# Editing an antibody Fv against a cyclin-dependent kinase regulatory subunit

Target, a eumetazoan cyclin-dependent kinase regulatory subunit: MSANDIYYSDKYFDDRYEYRHVMLPRELSKLVPKSHLMSEAEWRSLGVQQSQGWIHYMKHEPEPHILLFRREVPNQICSKS

Starting Fv: VH: QVQLQESGPGLVKPSETLSLTCTVSGGISERDLFSWVRQPPGKGLEWIGYIWAVGYTKYNPSLKSRLTISVDMSKSQFSLTLSSATAADTAVYYCARAEHINGSLVMAYWGQGTLVTVSS VL: DIVMTQSPLSLPVTPGEPASISCRSSQSLDDDDIFYDPAWYLQKPGQSPQLLIYLVSNRYSGVPDRFSGSGSGTDFTLKISRVEAEDVGVYYCMQSLFGIDTFGQGTRLEIK

This is the structural model for those sequences.
Amino acid sequence: MSANDIYYSDKYFDDRYEYRHVMLPRELSKLVPKSHLMSEAEWRSLGVQQSQGWIHYMKHEPEPHILLFRREVPNQICSKS
Amino acid sequence: QVQLQESGPGLVKPSETLSLTCTVSGGISERDLFSWVRQPPGKGLEWIGYIWAVGYTKYNPSLKSRLTISVDMSKSQFSLTLSSATAADTAVYYCARAEHINGSLVMAYWGQGTLVTVSS
Amino acid sequence: DIVMTQSPLSLPVTPGEPASISCRSSQSLDDDDIFYDPAWYLQKPGQSPQLLIYLVSNRYSGVPDRFSGSGSGTDFTLKISRVEAEDVGVYYCMQSLFGIDTFGQGTRLEIK
């Protein structure tokens, strides 16, 4: 996979969520809003092609081209729910 | 109404550079996505590449070594150059603009196409 | 490289009858981590391509409801419930995986 491609990490998990980070090429990272976390429509407009349900949940301030995503794991029973 | 118009020389000599420009009515923003697609006479469509106007490009791997796509925001234009032209590059060239629909980017707006012939 | 293979390549149809066009990808388009966007285009004689169907089954604005799309995995289908004279042209399926657009070779629909 080219260093100039959108890169999709493997998924990682805790008890409640699955997580993924997506690394944007430098030019596309300029389009990431600084004022808010992106809606699904917004991050799809940057060319991110991942399945439904992913939430852009945190800014990675040291490396702003890294988008941090999570979604709830649908097959797990959470004890605190 | 968004309109796209291809322009450039209709005849290119072998080994020279093929150059085309697409003029976009209504202006260009950095979030816009544009594509080039070509069609050799009597054959199917072949994607050439696209550009987000902010400057991010993706190219068809078979053309990448000869291909440059660029945008000029001030002129509301984006351009294609394909170096070392051969007869295999003879085609109708289309420019297109994406529309964002339901979380998808789709090439919904197309220019009318311009024929480029590569011949001595 | 992903190859999109259409069948049939030539489709003569009597007006009022249904038509069905298949598109098969060389790789699965249903990766549960990667969202794929198979689309269908029509190129009428002498015209530029026009979008018919996006995201497998959604009709683009202004497309008649006699057009429908379906499919999953490697197999996708465009159906026309009753062919009309204005439906003549070449139909292309297209996918965009990893930012690379790939068209099928086209299916020429003709009135016989």

The site combined a helical face (Glu27, Leu28, Lys30, Leu31 and Arg44 to Leu46), the loop from Gly47 to Gln52, and residues nearer the N-terminus, including Asn4, Asp5, Tyr8, Lys11 and Arg20. Binder residues are marked HC (heavy chain) or LC (light chain) and numbered sequentially along each chain; unmarked residues belong to the target. All structures and binding effects were computed, not measured.

## HC Trp52Ala

In the starting design, the first running best, HC Trp52 of CDR-H2 packed against Leu28, Leu46 and Gly47. Replacing it with alanine was predicted to be deleterious. HC Ala52 only grazed Leu28, and new CDR-H3 contacts with Gly47 and Arg44 did not compensate. A methyl group was probably too small to cover the leucines.

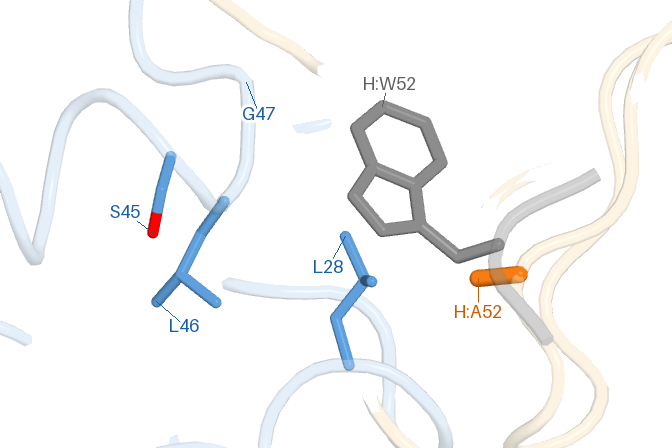
HC Trp52Ala near Leu28, Leu46 and Gly47, with the old side chain gray, the new one orange and target residues blue. Throughout, dashed lines are the polar contacts of just the one model drawn; the text follows the consensus of the predictions, so the two can differ.

## HC Arg31Tyr

HC Arg31 of CDR-H1 lay against Leu31 and hydrogen-bonded to its backbone. With tyrosine here, predicted affinity decreased sharply. The mutant could not be placed with confidence, so its contacts were unknown. A rigid ring may be unable to reproduce arginine's flexible reach to the backbone.

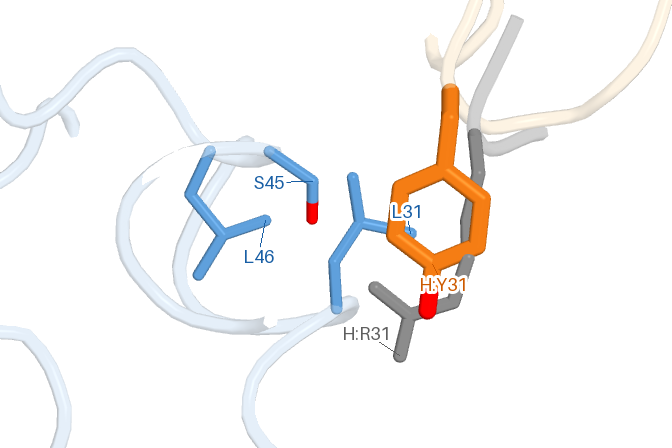
HC Arg31Tyr with Leu31, Ser45 and Leu46.

## HC Trp52Phe/LC Tyr36Asp

This mutant exchanged the tryptophan covering Leu28, Leu46 and Gly47 for phenylalanine, and put aspartate at LC Tyr36, which had no consistent target contact. The modelled interface improved, and the pair became the running best. HC Phe52 retained both leucine contacts, while LC Asp36 just brushed Gln49. The smaller ring evidently sufficed, but the gain could not be assigned to either edit.

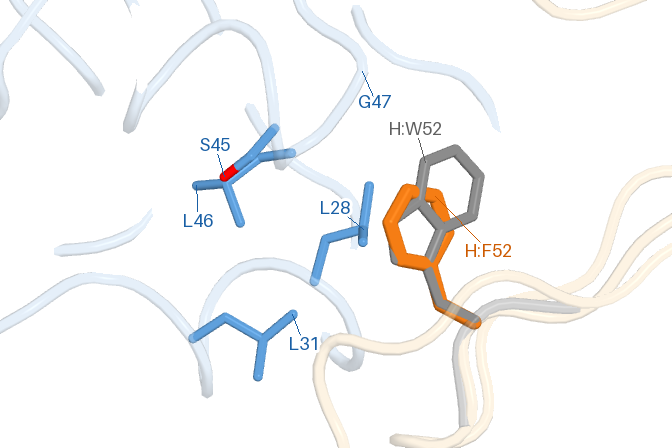
HC Trp52Phe with Leu28, Leu31, Leu46 and Gly47.

## HC Val54Lys/LC Asp32Glu

HC Val54 rested on Glu27, Lys30 and Leu31. In the running best, LC Asp32 of CDR-L1 sat near the like-charged Asp10, formed salt bridges with Lys11 and Arg20, and hydrogen-bonded to Arg20 through its backbone. Introducing lysine and glutamate, respectively, was predicted to be strongly deleterious. No reliable pose emerged. A lysine beside Lys30 could have traded hydrophobic packing for repulsion, although this mutant did not separate the edits.

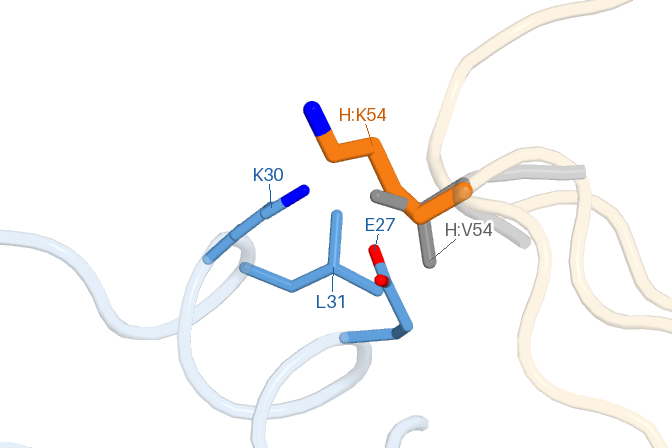
HC Val54Lys, laid onto the earlier design's pose, with Glu27, Lys30 and Leu31.

## LC Asp32Leu/LC Asp33Asn

These edits neutralized neighboring aspartates. LC Asp32 paired with Lys11 and Arg20; LC Asp33 paired with Lys11 and Arg71, lay near Glu18, and met Ser51 through packing and a backbone hydrogen bond. Predicted affinity fell steeply, and the binding geometry became uncertain. Removing both carboxylates probably left the basic patch without a complementary charge.

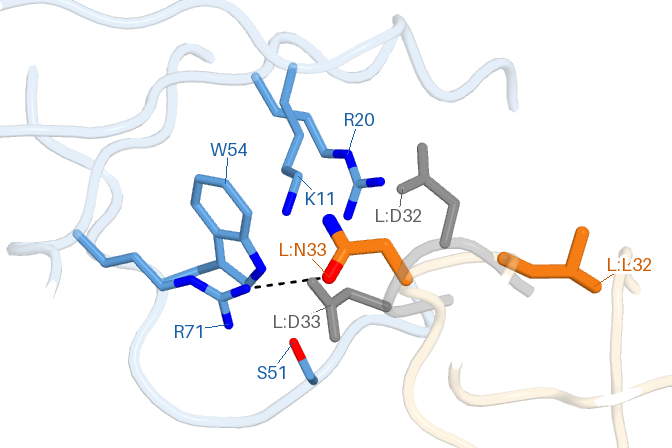
LC Asp32Leu/LC Asp33Asn with Lys11, Arg20, Ser51 and Arg71.

## LC Leu97Arg

LC Leu97 of CDR-L3 made only glancing contact with Gln49. Substituting arginine caused the modelled interface to deteriorate. The arginine was equally peripheral, but LC Ile34 lost its packing on Gln49, suggesting an indirect disturbance of CDR-L1.

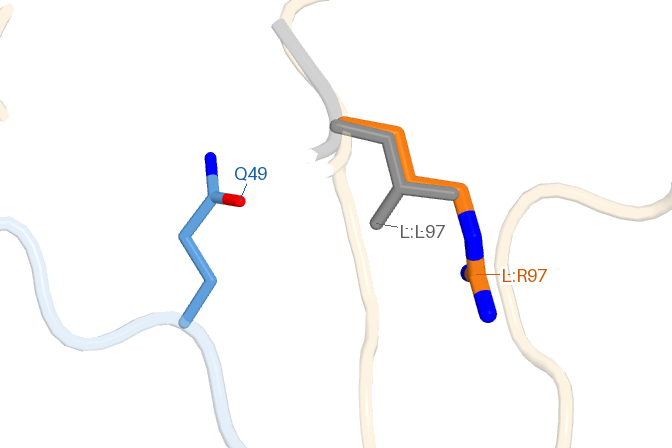
LC Leu97Arg beside Gln49.

## HC Leu105Lys/LC Ser96Asp

Charges were introduced at HC Leu105, which packed against Ser45, and LC Ser96, whose backbone hydrogen-bonded to Gln49. Together they were predicted to be highly deleterious. HC Lys105 made no lasting contact, and although LC Asp96 kept the backbone bond, LC Ile34 again lost Gln49. Neither charge found a salt bridge on the target, so either may have been costly to accommodate.

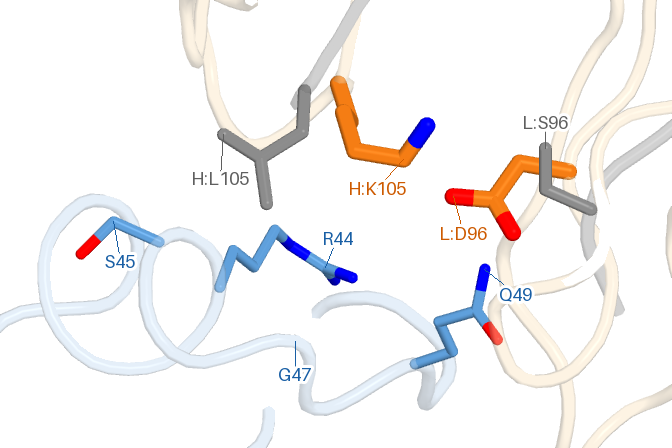
HC Leu105Lys/LC Ser96Asp with Arg44, Ser45, Gly47 and Gln49.

## LC Phe98Tyr

LC Phe98 packed on Tyr8 and hydrogen-bonded to Gln49 through its backbone. Adding a hydroxyl was predicted to be neutral, and the running best stood. Tyrosine preserved both interactions, with no apparent contribution from the new group.

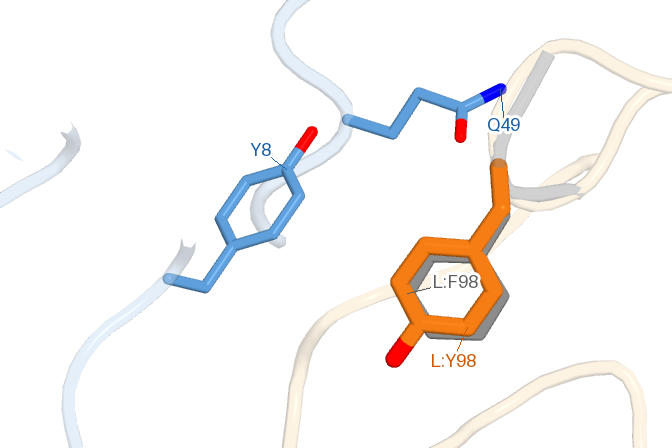
LC Phe98Tyr with Tyr8 and Gln49.

## HC Gly55Asp

HC Gly55 of CDR-H2 lay just within reach of Glu27. Aspartate here produced a large decrease in predicted affinity. The model gave no trustworthy pose to explain it. Repulsion from Glu27 was one possibility; another was that the loop needed a backbone conformation favored by glycine.

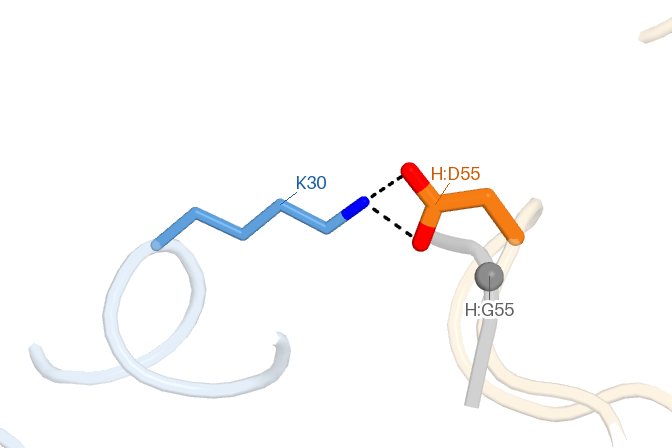
HC Gly55Asp near Lys30.

## HC His100Phe/LC Asp32Glu

HC His100 of CDR-H3, which touched Ser45, became phenylalanine, while LC Asp32, the partner of Lys11 and Arg20, was lengthened to glutamate. Predicted affinity increased, making this the running best.

HC Phe100 covered Ser45 and Gly47. HC Phe52 gained Leu31, HC Tyr56 gained Glu27, and HC Asn102 hydrogen-bonded to Arg44, though HC Leu105 left Ser45. LC Glu32 gave up the salt bridges, and its backbone bonded to Ser51 instead. Better packing on the helical face plausibly helped, but neither edit was tested alone. Since glutamate was tolerated here, HC Val54Lys became the likelier cause of the earlier decline.

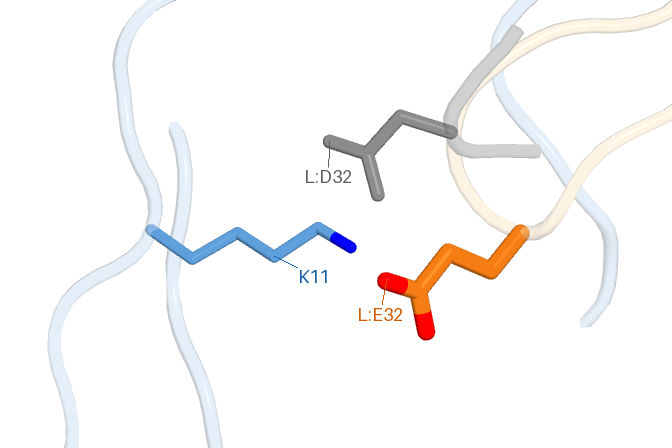
LC Asp32Glu near Lys11, with the old binder laid onto the new pose.

## LC Phe98Gln

The LC Phe98 ring, still against Tyr8 while its backbone bonded to Gln49, was next replaced by a polar amide. This edit was predicted to be beneficial and was carried into the running best. LC Gln98 kept the backbone bond but not the Tyr8 packing, and LC Glu32 lost its bond to Ser51. These contacts did not explain the gain, but they indicated that the ring was dispensable.

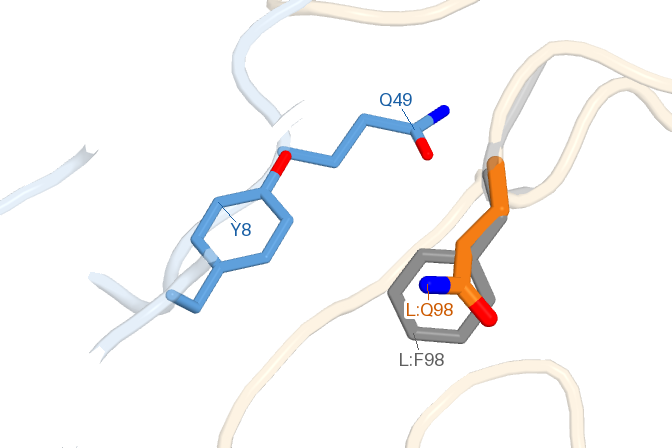
LC Phe98Gln with Tyr8 and Gln49.

## HC Thr57Ser/LC Asp33Asn

HC Thr57 hydrogen-bonded to Asn4 through its backbone. LC Asp33 now held the salt bridges to Lys11 and Arg20, along with its backbone bond to Ser51. With serine and asparagine at these positions, the modelled interface deteriorated markedly. Both backbone bonds survived, and LC Asn33 added one to Arg20, but the salt bridges vanished. HC Phe100 also lost a contact it had been making with Leu46. The missing charge was the likeliest cause, although LC Asp33Asn was never tested alone.

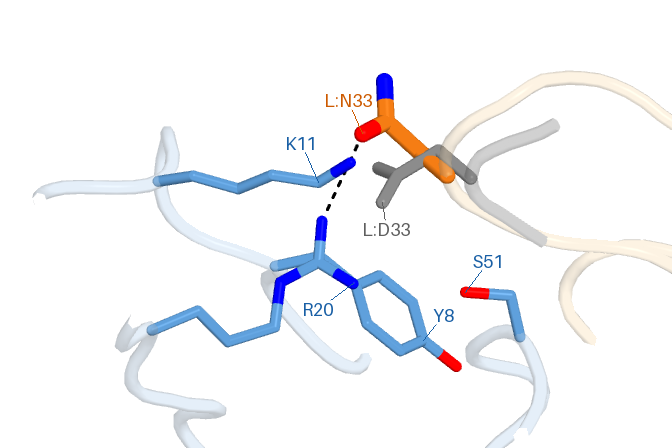
LC Asp33Asn with Tyr8, Lys11, Arg20 and Ser51.

## HC Phe52Trp/LC Phe35Val

Tryptophan was restored at HC Phe52, which contacted Leu28, Leu31 and Leu46. Valine replaced LC Phe35, which packed on Arg44, Gln50 and Ser51 and formed a backbone bond with Gln49. Predicted affinity decreased greatly. HC Trp52 touched only Leu28, and LC Val35 kept Gln49 and Ser51 but lost Arg44 and Gln50. Despite small gains elsewhere, CDR-H3 also lost contacts with Arg44 and Leu46. Packing thinned at both edited positions, so either edit could have contributed.

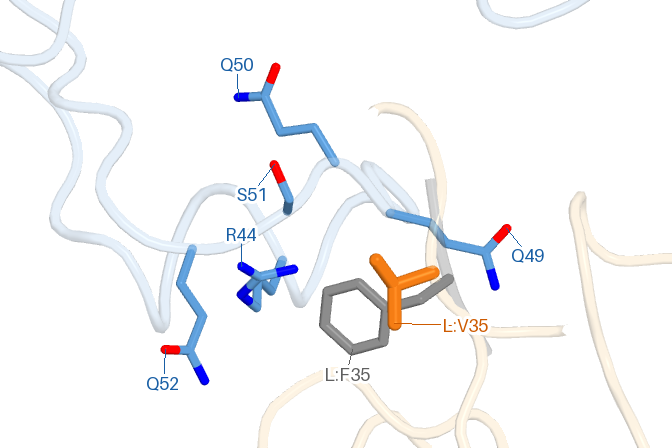
LC Phe35Val with Arg44, Gln49, Gln50 and Ser51.

## LC Asp36Gly/LC Leu97His

LC Asp36 and LC Leu97 each skimmed Gln49. Changing them to glycine and histidine was predicted to be severely deleterious. LC Gly36 lost contact, and LC His97 remained marginal. LC Glu32 gained bonds to Lys11 and Ser51 but approached the like-charged Glu18, while the heavy chain lost contacts with Glu27, Arg44 and Leu46. Such distant effects suggested altered loop shapes or a shifted pose.

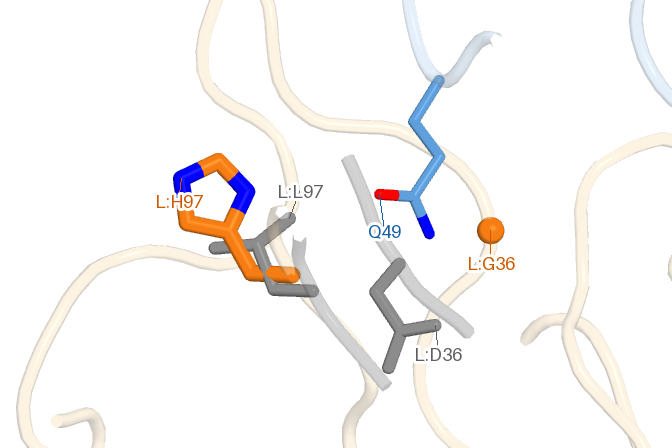
LC Asp36Gly/LC Leu97His beside Gln49.

## HC Phe52Met

Methionine replaced the HC Phe52 ring that lay across Leu28, Leu31 and Leu46. Predicted affinity was essentially unchanged, and phenylalanine was retained. HC Met52 kept Leu28 and Leu31. New hydrogen bonds elsewhere to Asn4, Arg44 and Gln49 may have offset the loss of Leu46 and of HC Tyr56 contacts with Asn4 and Glu27. Hydrophobic bulk seemed to matter more than aromaticity.

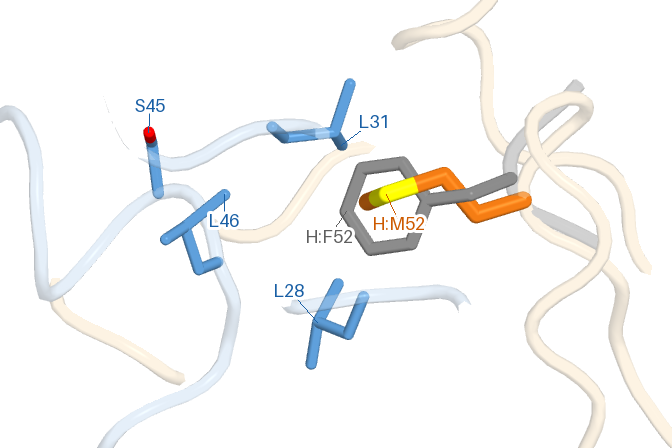
HC Phe52Met with Leu28, Leu31 and Leu46.

## The final design and the target's preferences

The best design overall carried HC Trp52Phe/HC His100Phe/LC Asp32Glu/LC Tyr36Asp/LC Phe98Gln. Its interface was modelled with confidence, and its predicted affinity was far greater than at the start.

Final Fv: VH: QVQLQESGPGLVKPSETLSLTCTVSGGISERDLFSWVRQPPGKGLEWIGYIFAVGYTKYNPSLKSRLTISVDMSKSQFSLTLSSATAADTAVYYCARAEFINGSLVMAYWGQGTLVTVSS VL: DIVMTQSPLSLPVTPGEPASISCRSSQSLDDEDIFDDPAWYLQKPGQSPQLLIYLVSNRYSGVPDRFSGSGSGTDFTLKISRVEAEDVGVYYCMQSLQGIDTFGQGTRLEIK

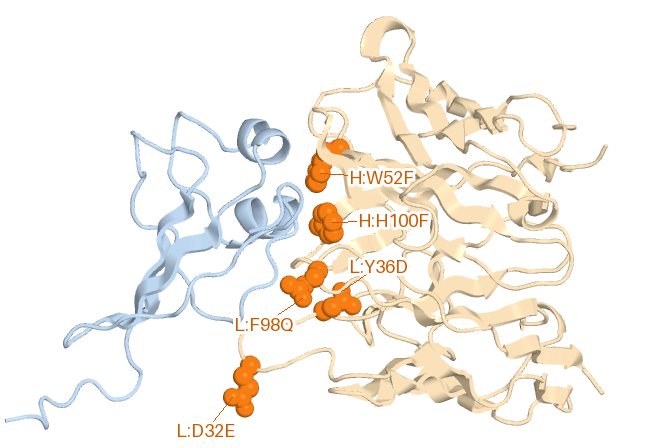
The final complex, with the target pale blue, the binder pale orange and side chains that differ from the start as orange spheres.

On the helical face, the predictions favored a sizeable hydrophobe, phenylalanine or methionine, at HC 52 over the leucines. The best design flanked it with HC Arg31, HC Val54, HC Gly55 and HC Tyr56, placed HC Phe100 across Ser45 to Gly47, and paired HC Lys58 with Asp5.

In the light chain, the predictions favored a carboxylate at LC 33 for Lys11 and Arg20 and a ring at LC 35 against Arg44 and Gln50, though both inferences rested on paired edits. Gln49 was held largely by backbone bonds, including those from LC 96 and LC 98, and glutamine was preferred to a ring at LC 98.

The models argued against alanine at HC 52, tyrosine at HC 31, added charge at HC 54 or HC 55, and neutralizing the CDR-L1 acids. They also disfavored the mutants that added charge at HC 105, LC 96 or LC 97, and the pairing of glycine at LC 36 with histidine at LC 97, even though those last two positions scarcely reached the target.